# Mutating a minibinder against a bacterial MarR family EPS-associated transcriptional regulator

Target: MNTGLGLEIQYRLLKLLSNEAGLSQREMAKRIGVSLGIVNVFLADLSRRGLVIVQRTRMIGNRMKYRYLLTSAGMEEKTRLAMNFLKLRIEDYEKIKSEIRELAEEVAPPEEVLLKGRAKGTT

Starting binder: SLKEMLKVFLEFFASGIIEEVTEEAVKEGKITEETAEKIIEEMMEEAEEKIKDVDLENPEERAKFFDMMEEKVIERVKSQ

The two are predicted to dock like this:
Amino acid sequence: MNTGLGLEIQYRLLKLLSNEAGLSQREMAKRIGVSLGIVNVFLADLSRRGLVIVQRTRMIGNRMKYRYLLTSAGMEEKTRLAMNFLKLRIEDYEKIKSEIRELAEEVAPPEEVLLKGRAKGTT
Amino acid sequence: SLKEMLKVFLEFFASGIIEEVTEEAVKEGKITEETAEKIIEEMMEEAEEKIKDVDLENPEERAKFFDMMEEKVIERVKSQ
Repeated sequence: MNTGLGLEIQYRLLKLLSNEAGLSQREMAKRIGVSLGIVNVFLADLSRRGLVIVQRTRMIGNRMKYRYLLTSAGMEEKTRLAMNFLKLRIEDYEKIKSEIRELAEEVAPPEEVLLKGRAKGTT
Repeated sequence: SLKEMLKVFLEFFASGIIEEVTEEAVKEGKITEETAEKIIEEMMEEAEEKIKDVDLENPEERAKFFDMMEEKVIERVKSQ
């Protein structure tokens, strides 16, 4: 789970659970755009790491309702991952900004030519 | 350990299946609560038997196995 895609799936699951109690595994899969089996693997891993717990409540009859909840450690890990992704996004933005400046300089007319043309027109 | 990995997997399998397939089918009137409980028991037994052939340390194999078992639960509900 240390690939960039694996870390992104982890973060998105933690974020969903921090914002909405009561999401099912199938709803999480739909929101993230991955298979149910992938969600199951990541949730089970998060649970073994103490970041997510399963809460069970008794329903009518012998049925149980299941909920997936963040622990305090899960909230901390969500924040840590968010901060890491923010850093990467800022680095990408700076690179794109630099590339735009280089292209703008390549297509802009020279400033001196424009100023000299205006000065000659007045005389 | 493999025993701990199996316990966590079966817990999340039961919760995923109960929450998604059988609960919706009961709410829609397609099966009874009794039938849902029977299907869950049968599918848990099948999962416990078939998981013996899965490499539990390989997350891709675990994900594919869970997807297959979900499909089987959906088919079992439809055949009622």

All structures and binding outcomes here are computational predictions, and none has been measured.

## S15Y and A63K

The first candidate carries S15Y and A63K, and its predicted binding is far weaker than that of the starting design, which remains the template. Binder S15 hydrogen-bonds to target Q25 and Y68, while binder A63 rests against target G37 and I38. Larger side chains may crowd either site, but the candidate cannot be placed reliably enough to tell.

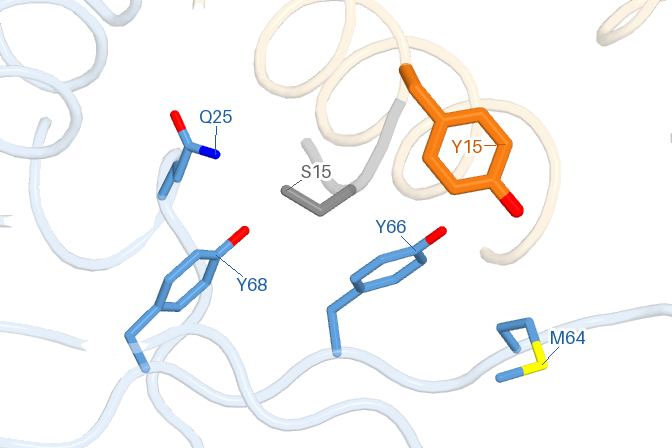
S15Y, laid onto the template's pose near target Q25, M64, Y66 and Y68, with the old side chain gray, the new one orange and target residues blue. These views use one predicted model apiece and draw its polar contacts as dashes; the text counts only contacts that most of the models share.

## V21I and F66M

With V21I and F66M, predicted binding goes up, and this candidate becomes the template. In binder helix 1, isoleucine lies against target R26, which valine only grazes. In helix 3, methionine keeps phenylalanine's contacts with target G37 and N40. Longer reach or greater flexibility could explain the gain.

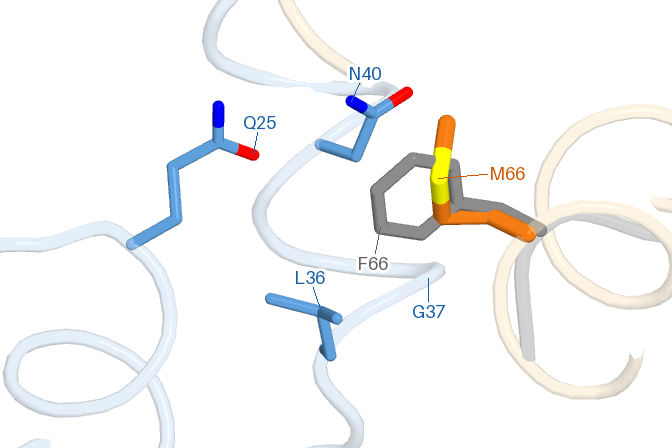
F66M beside target Q25, L36, G37 and N40.

## E11W, S15F, R62Y and A63L

Together, E11W, S15F, R62Y and A63L yield a much looser predicted binder. Binder W11 trades a salt bridge to target R56 for contact with V54, and binder F15 meets target Y66 and Y68 without serine's hydrogen bond. Binder Y62 and L63 find no lasting partner. The binder moves, perhaps to accommodate the bulk, though no single mutation can be blamed.

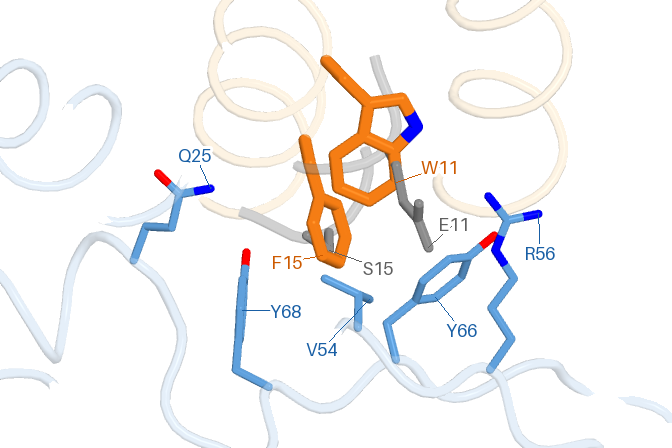
S15F and E11W near target Q25, V54, R56, Y66 and Y68.

## F9I

The F9I change badly hurts predicted binding. Phenylalanine only brushes target N40, and isoleucine makes no consistent contact. Yet the binder repositions, losing the salt bridge from its E11 to target R56 and the backbone hydrogen bond from its F12 to target Q25. A peripheral residue may therefore influence how the whole helix sits.

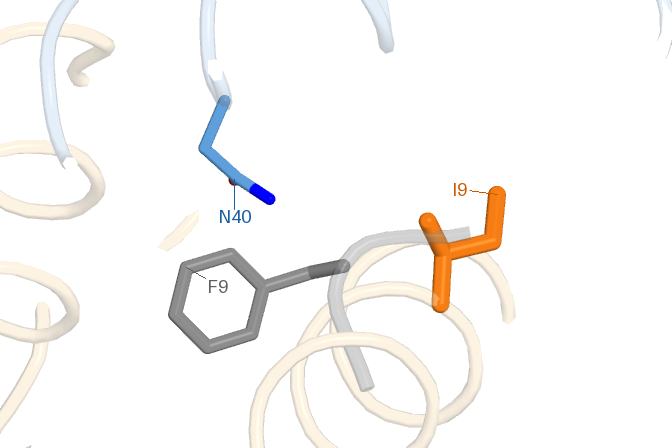
F9I beside target N40.

## I21Q

Compared with the template, I21Q is computed to be negative for binding. Glutamine still touches target R26 and adds a hydrogen bond to it, but binder E20 loses contacts with target S24 and R26. A nonpolar neighbor may suit the aliphatic stem of this arginine better.

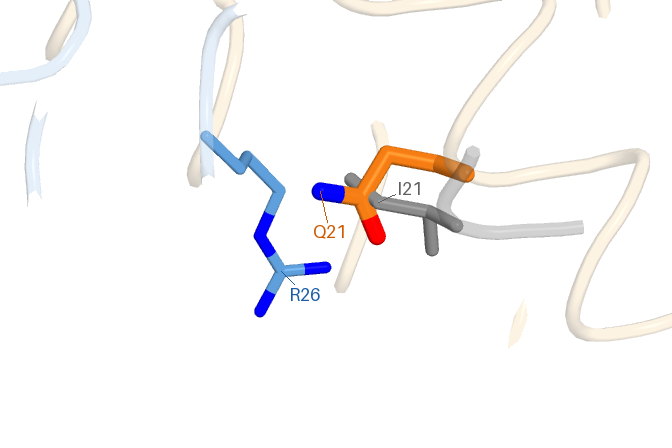
I21Q beside target R26.

## F12S, I17T, E37F and E70D

The candidate with F12S, I17T, E37F and E70D is predicted to bind more weakly than the template. Binder F12 fills a largely hydrophobic patch formed by target L43, A44, S47, V54 and Y68, whereas serine offers only a hydrogen bond to Q25. Binder F37 gives up contact with target N62 and R63, while T17 and D70 keep their partners. The binder shifts, and the vacated patch is a plausible, though not isolated, cause.

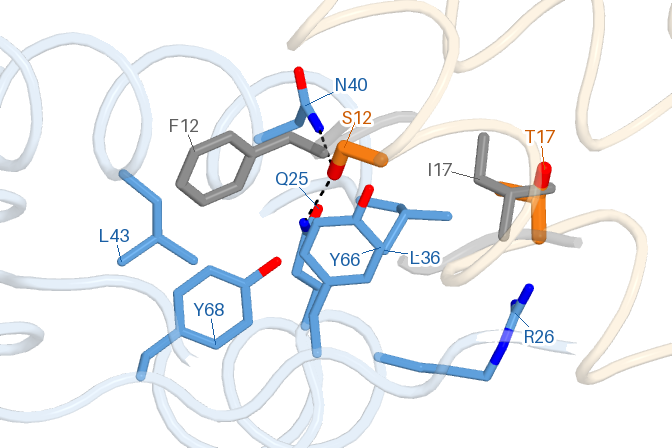
F12S and I17T among target Q25, R26, L36, N40, L43, Y66 and Y68.

## G16E

With G16E, predicted binding stays about the same, and the template is kept. Glycine makes only glancing contacts, while glutamate hydrogen-bonds to target Q25 and Y68 and leans on Y66. The binder moves, however, and its E11 loses the salt bridge to target R56. Gains and losses apparently cancel.

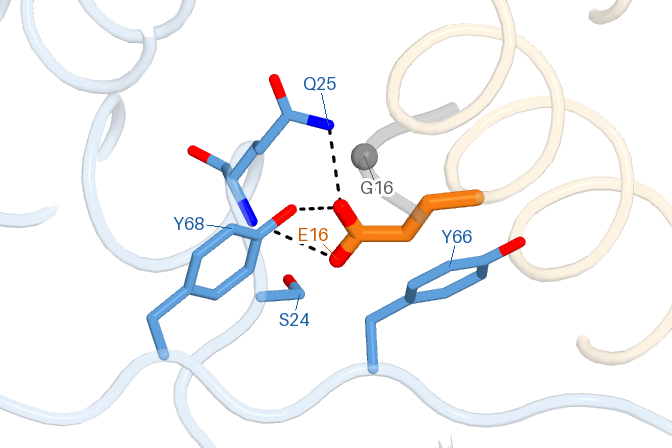
G16E among target S24, Q25, Y66 and Y68.

## T22D

T22D yields a looser predicted binder. Aspartate turns a hydrogen bond with target R63 into a salt bridge, but binder E19 loses its own salt bridge to that arginine, and binder I17 leaves target L36. The two acids may compete for one partner.

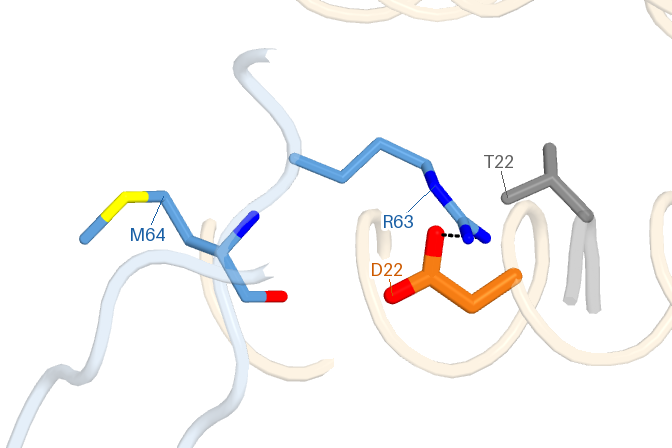
T22D near target R63 and M64.

## F9I, F12M, A14G and M66A

Combining F9I, F12M, A14G and M66A helps predicted binding, giving a new template. Binder M12 covers most of the hydrophobic patch, and its backbone hydrogen-bonds to target N40 as well as Q25. Binder A66 keeps contact with target N40, I9 grazes target A44, and G14 has no regular partner. Credit cannot be divided, but F9I, unfavorable alone, is evidently tolerated in this company.

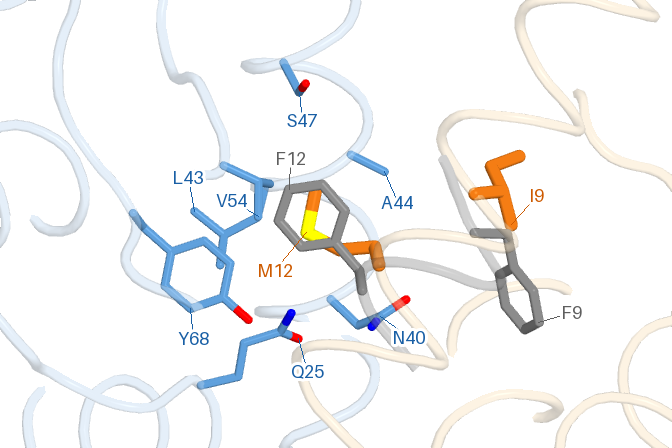
F12M and F9I near target Q25, N40, L43, A44, S47, V54 and Y68.

## I21E and A66L

Against the template, I21E with A66L is computed to be strongly negative for binding. Binder E21 forms a salt bridge with target R26, and L66 reaches target G37 as well as N40. Farther away, binder M5 and V8 lose target R48. The result echoes I21Q in suggesting a nonpolar preference at position 21, although leucine may share responsibility.

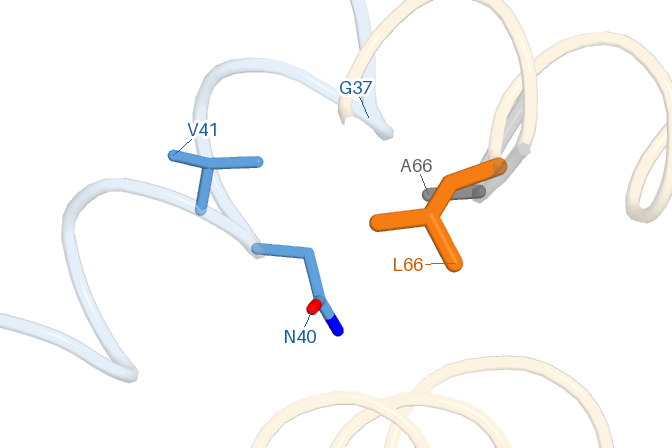
A66L beside target G37, N40 and V41.

## E24N and P59I

For E24N with P59I, predicted binding is on par with the template, which is retained. Asparagine gives up a salt bridge to target R26, while isoleucine adds target V41 to proline's contact with target M1. These effects may offset each other, or both may be minor.

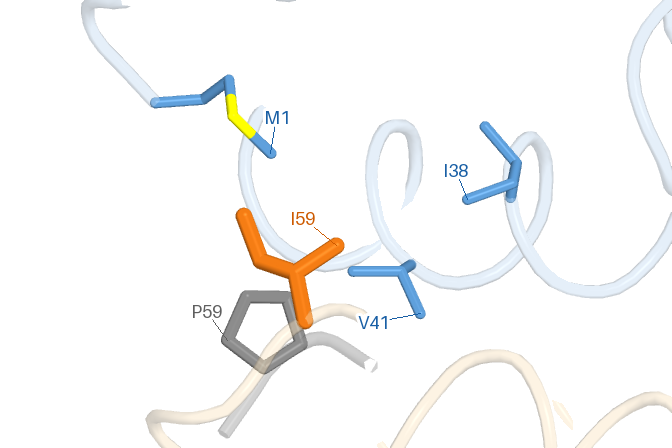
P59I near target M1, I38 and V41.

## G16A

With G16A, predicted binding rises, and the mutation is carried forward. Glycine's backbone hydrogen bond to target Y68 gives way to a methyl group against target Y66. Alanine also favors helices, which may contribute. Nearby contacts rearrange: binder I9 engages target A44 and R48, and binder F13 now occupies the hydrophobic patch, leaving M12 against target V54.

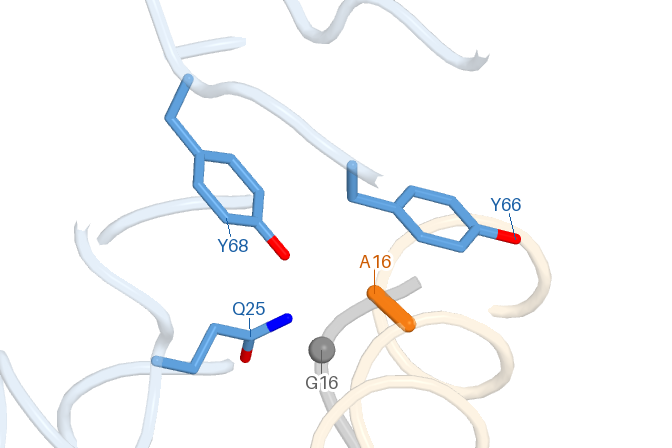
G16A beside target Q25, Y66 and Y68.

## I17Y

I17Y yields a predicted binder roughly equivalent to the template and is not adopted. Tyrosine keeps isoleucine's contacts with target L36 and N40 and extends to Q25, but the backbone of binder F13 loses its hydrogen bond to N40. The site seems to accept a ring without rewarding it.

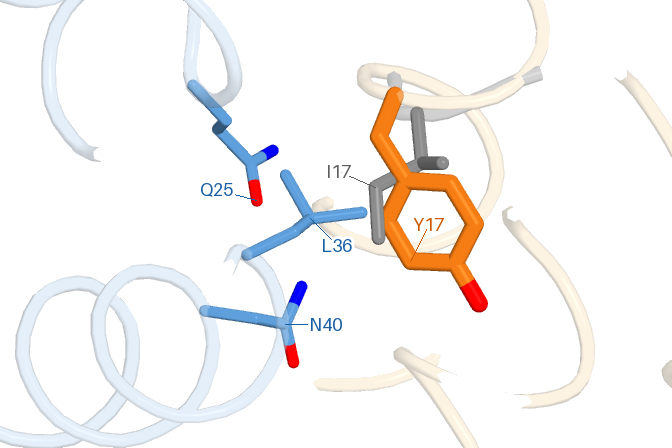
I17Y beside target Q25, L36 and N40.

## F13T and E19R

The pair F13T and E19R greatly hurts predicted binding. No trustworthy complex emerges, so only the template's contacts offer clues. Threonine is probably too small for the patch that binder F13 fills. Binder E19 hydrogen-bonds to the backbone of target M64, and arginine would bring positive charge near target R63 and K65. Either change could be responsible.

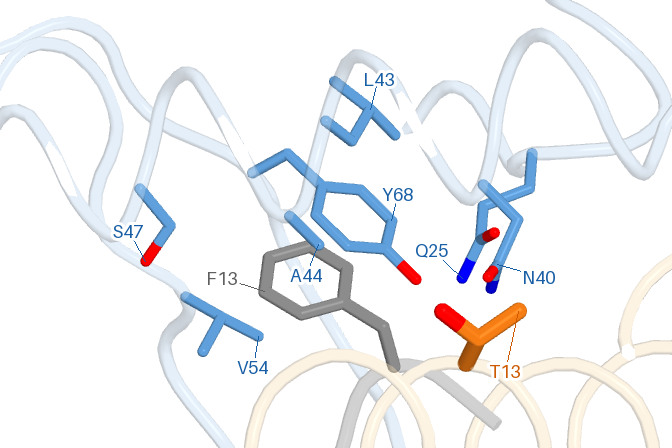
F13T, laid onto the template's pose near target Q25, N40, L43, A44, S47, V54 and Y68.

## E37D

Compared with the template, E37D is computed to be essentially flat for binding and is not kept. The shorter acid in helix 2 loses contact with target G61 but forms a salt bridge with R63, apparently an even exchange.

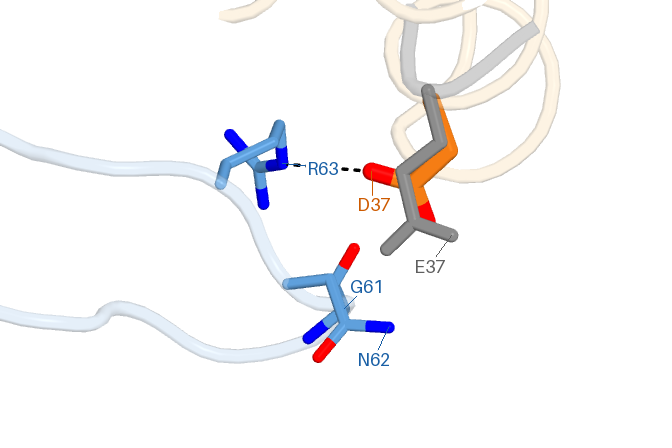
E37D near target G61, N62 and R63.

## E20T and E33S

The candidate with E20T and E33S is predicted to bind far more weakly than the template, and its position on the target is uncertain. Binder E20 hydrogen-bonds to target Y68 and the Q25 backbone, while binder E33 pairs with target R63. The short, neutral replacements probably cannot sustain these interactions, though their effects are not separated.

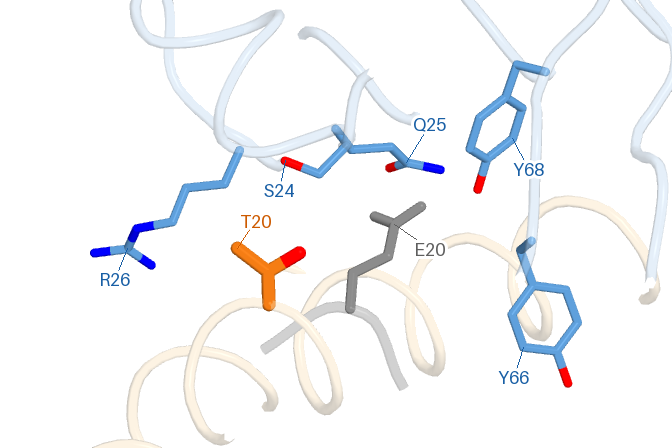
E20T, laid onto the template's pose near target S24, Q25, R26, Y66 and Y68.

## A16D

With A16D, predicted binding drops sharply. Aspartate hydrogen-bonds to target Q25 and Y68, but the binder is displaced, and its F13 loses backbone hydrogen bonds to target Q25 and N40. Glutamate here also moves the binder, though without a net penalty on an earlier template. The shorter aspartate, a poor helix former, may be harder to accommodate.

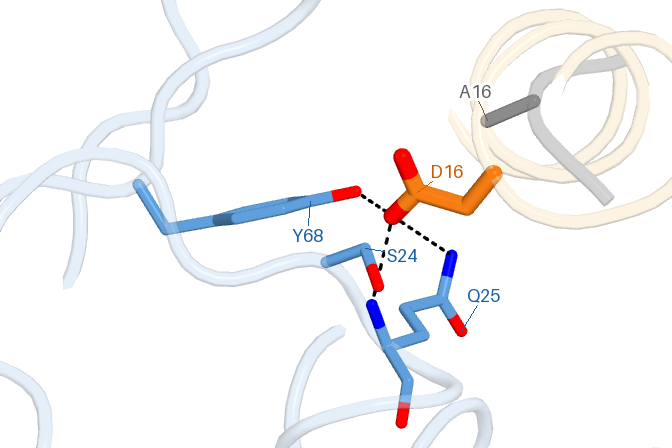
A16D beside target S24, Q25 and Y68, with the old binder laid onto the new pose.

## The final design

The best design is the G16A candidate, which differs from the start by F9I, F12M, A14G, G16A, V21I and F66A. Its interface is modelled with confidence, and it is predicted to bind far better than the starting design.

Final binder: SLKEMLKVILEMFGSAIIEEITEEAVKEGKITEETAEKIIEEMMEEAEEKIKDVDLENPEERAKFADMMEEKVIERVKSQ

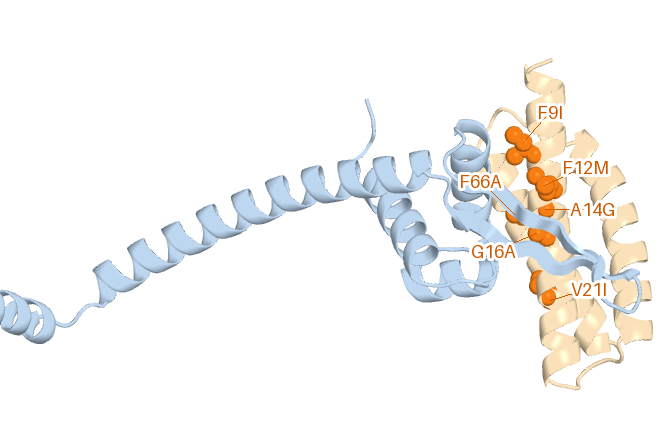
The final complex, with the target pale blue, the binder pale orange and side chains that differ from the start as orange spheres.

## What this target wants

The predictions favor an interface carried mainly by binder helix 1. A large hydrophobic side chain, here F13 flanked by I9 and M12, should cover the target patch of L43, A44, S47, V54 and Y68. Binder position 16 does best with alanine against target Y66, position 17 accepts isoleucine or tyrosine against target L36 and N40, and position 21 favors isoleucine against target R26.

Acidic binder residues complete the modelled interface: E19 and E20 hydrogen-bond to the target backbone, E23 pairs with target K65, E24 and E70 with target R26, and E33 with target R63. Binder helix 3 sits against target G37 and N40 with alanines at 63 and 66.

The predictions disfavor glutamine at binder position 21 and aspartate at 16 or 22. Evidence from combined mutations also cautions against enlarging 15 and 63, putting small polar residues over the hydrophobic patch, or removing the acids at 19, 20 and 33. A new hydrogen bond or salt bridge should be weighed against the contacts it displaces.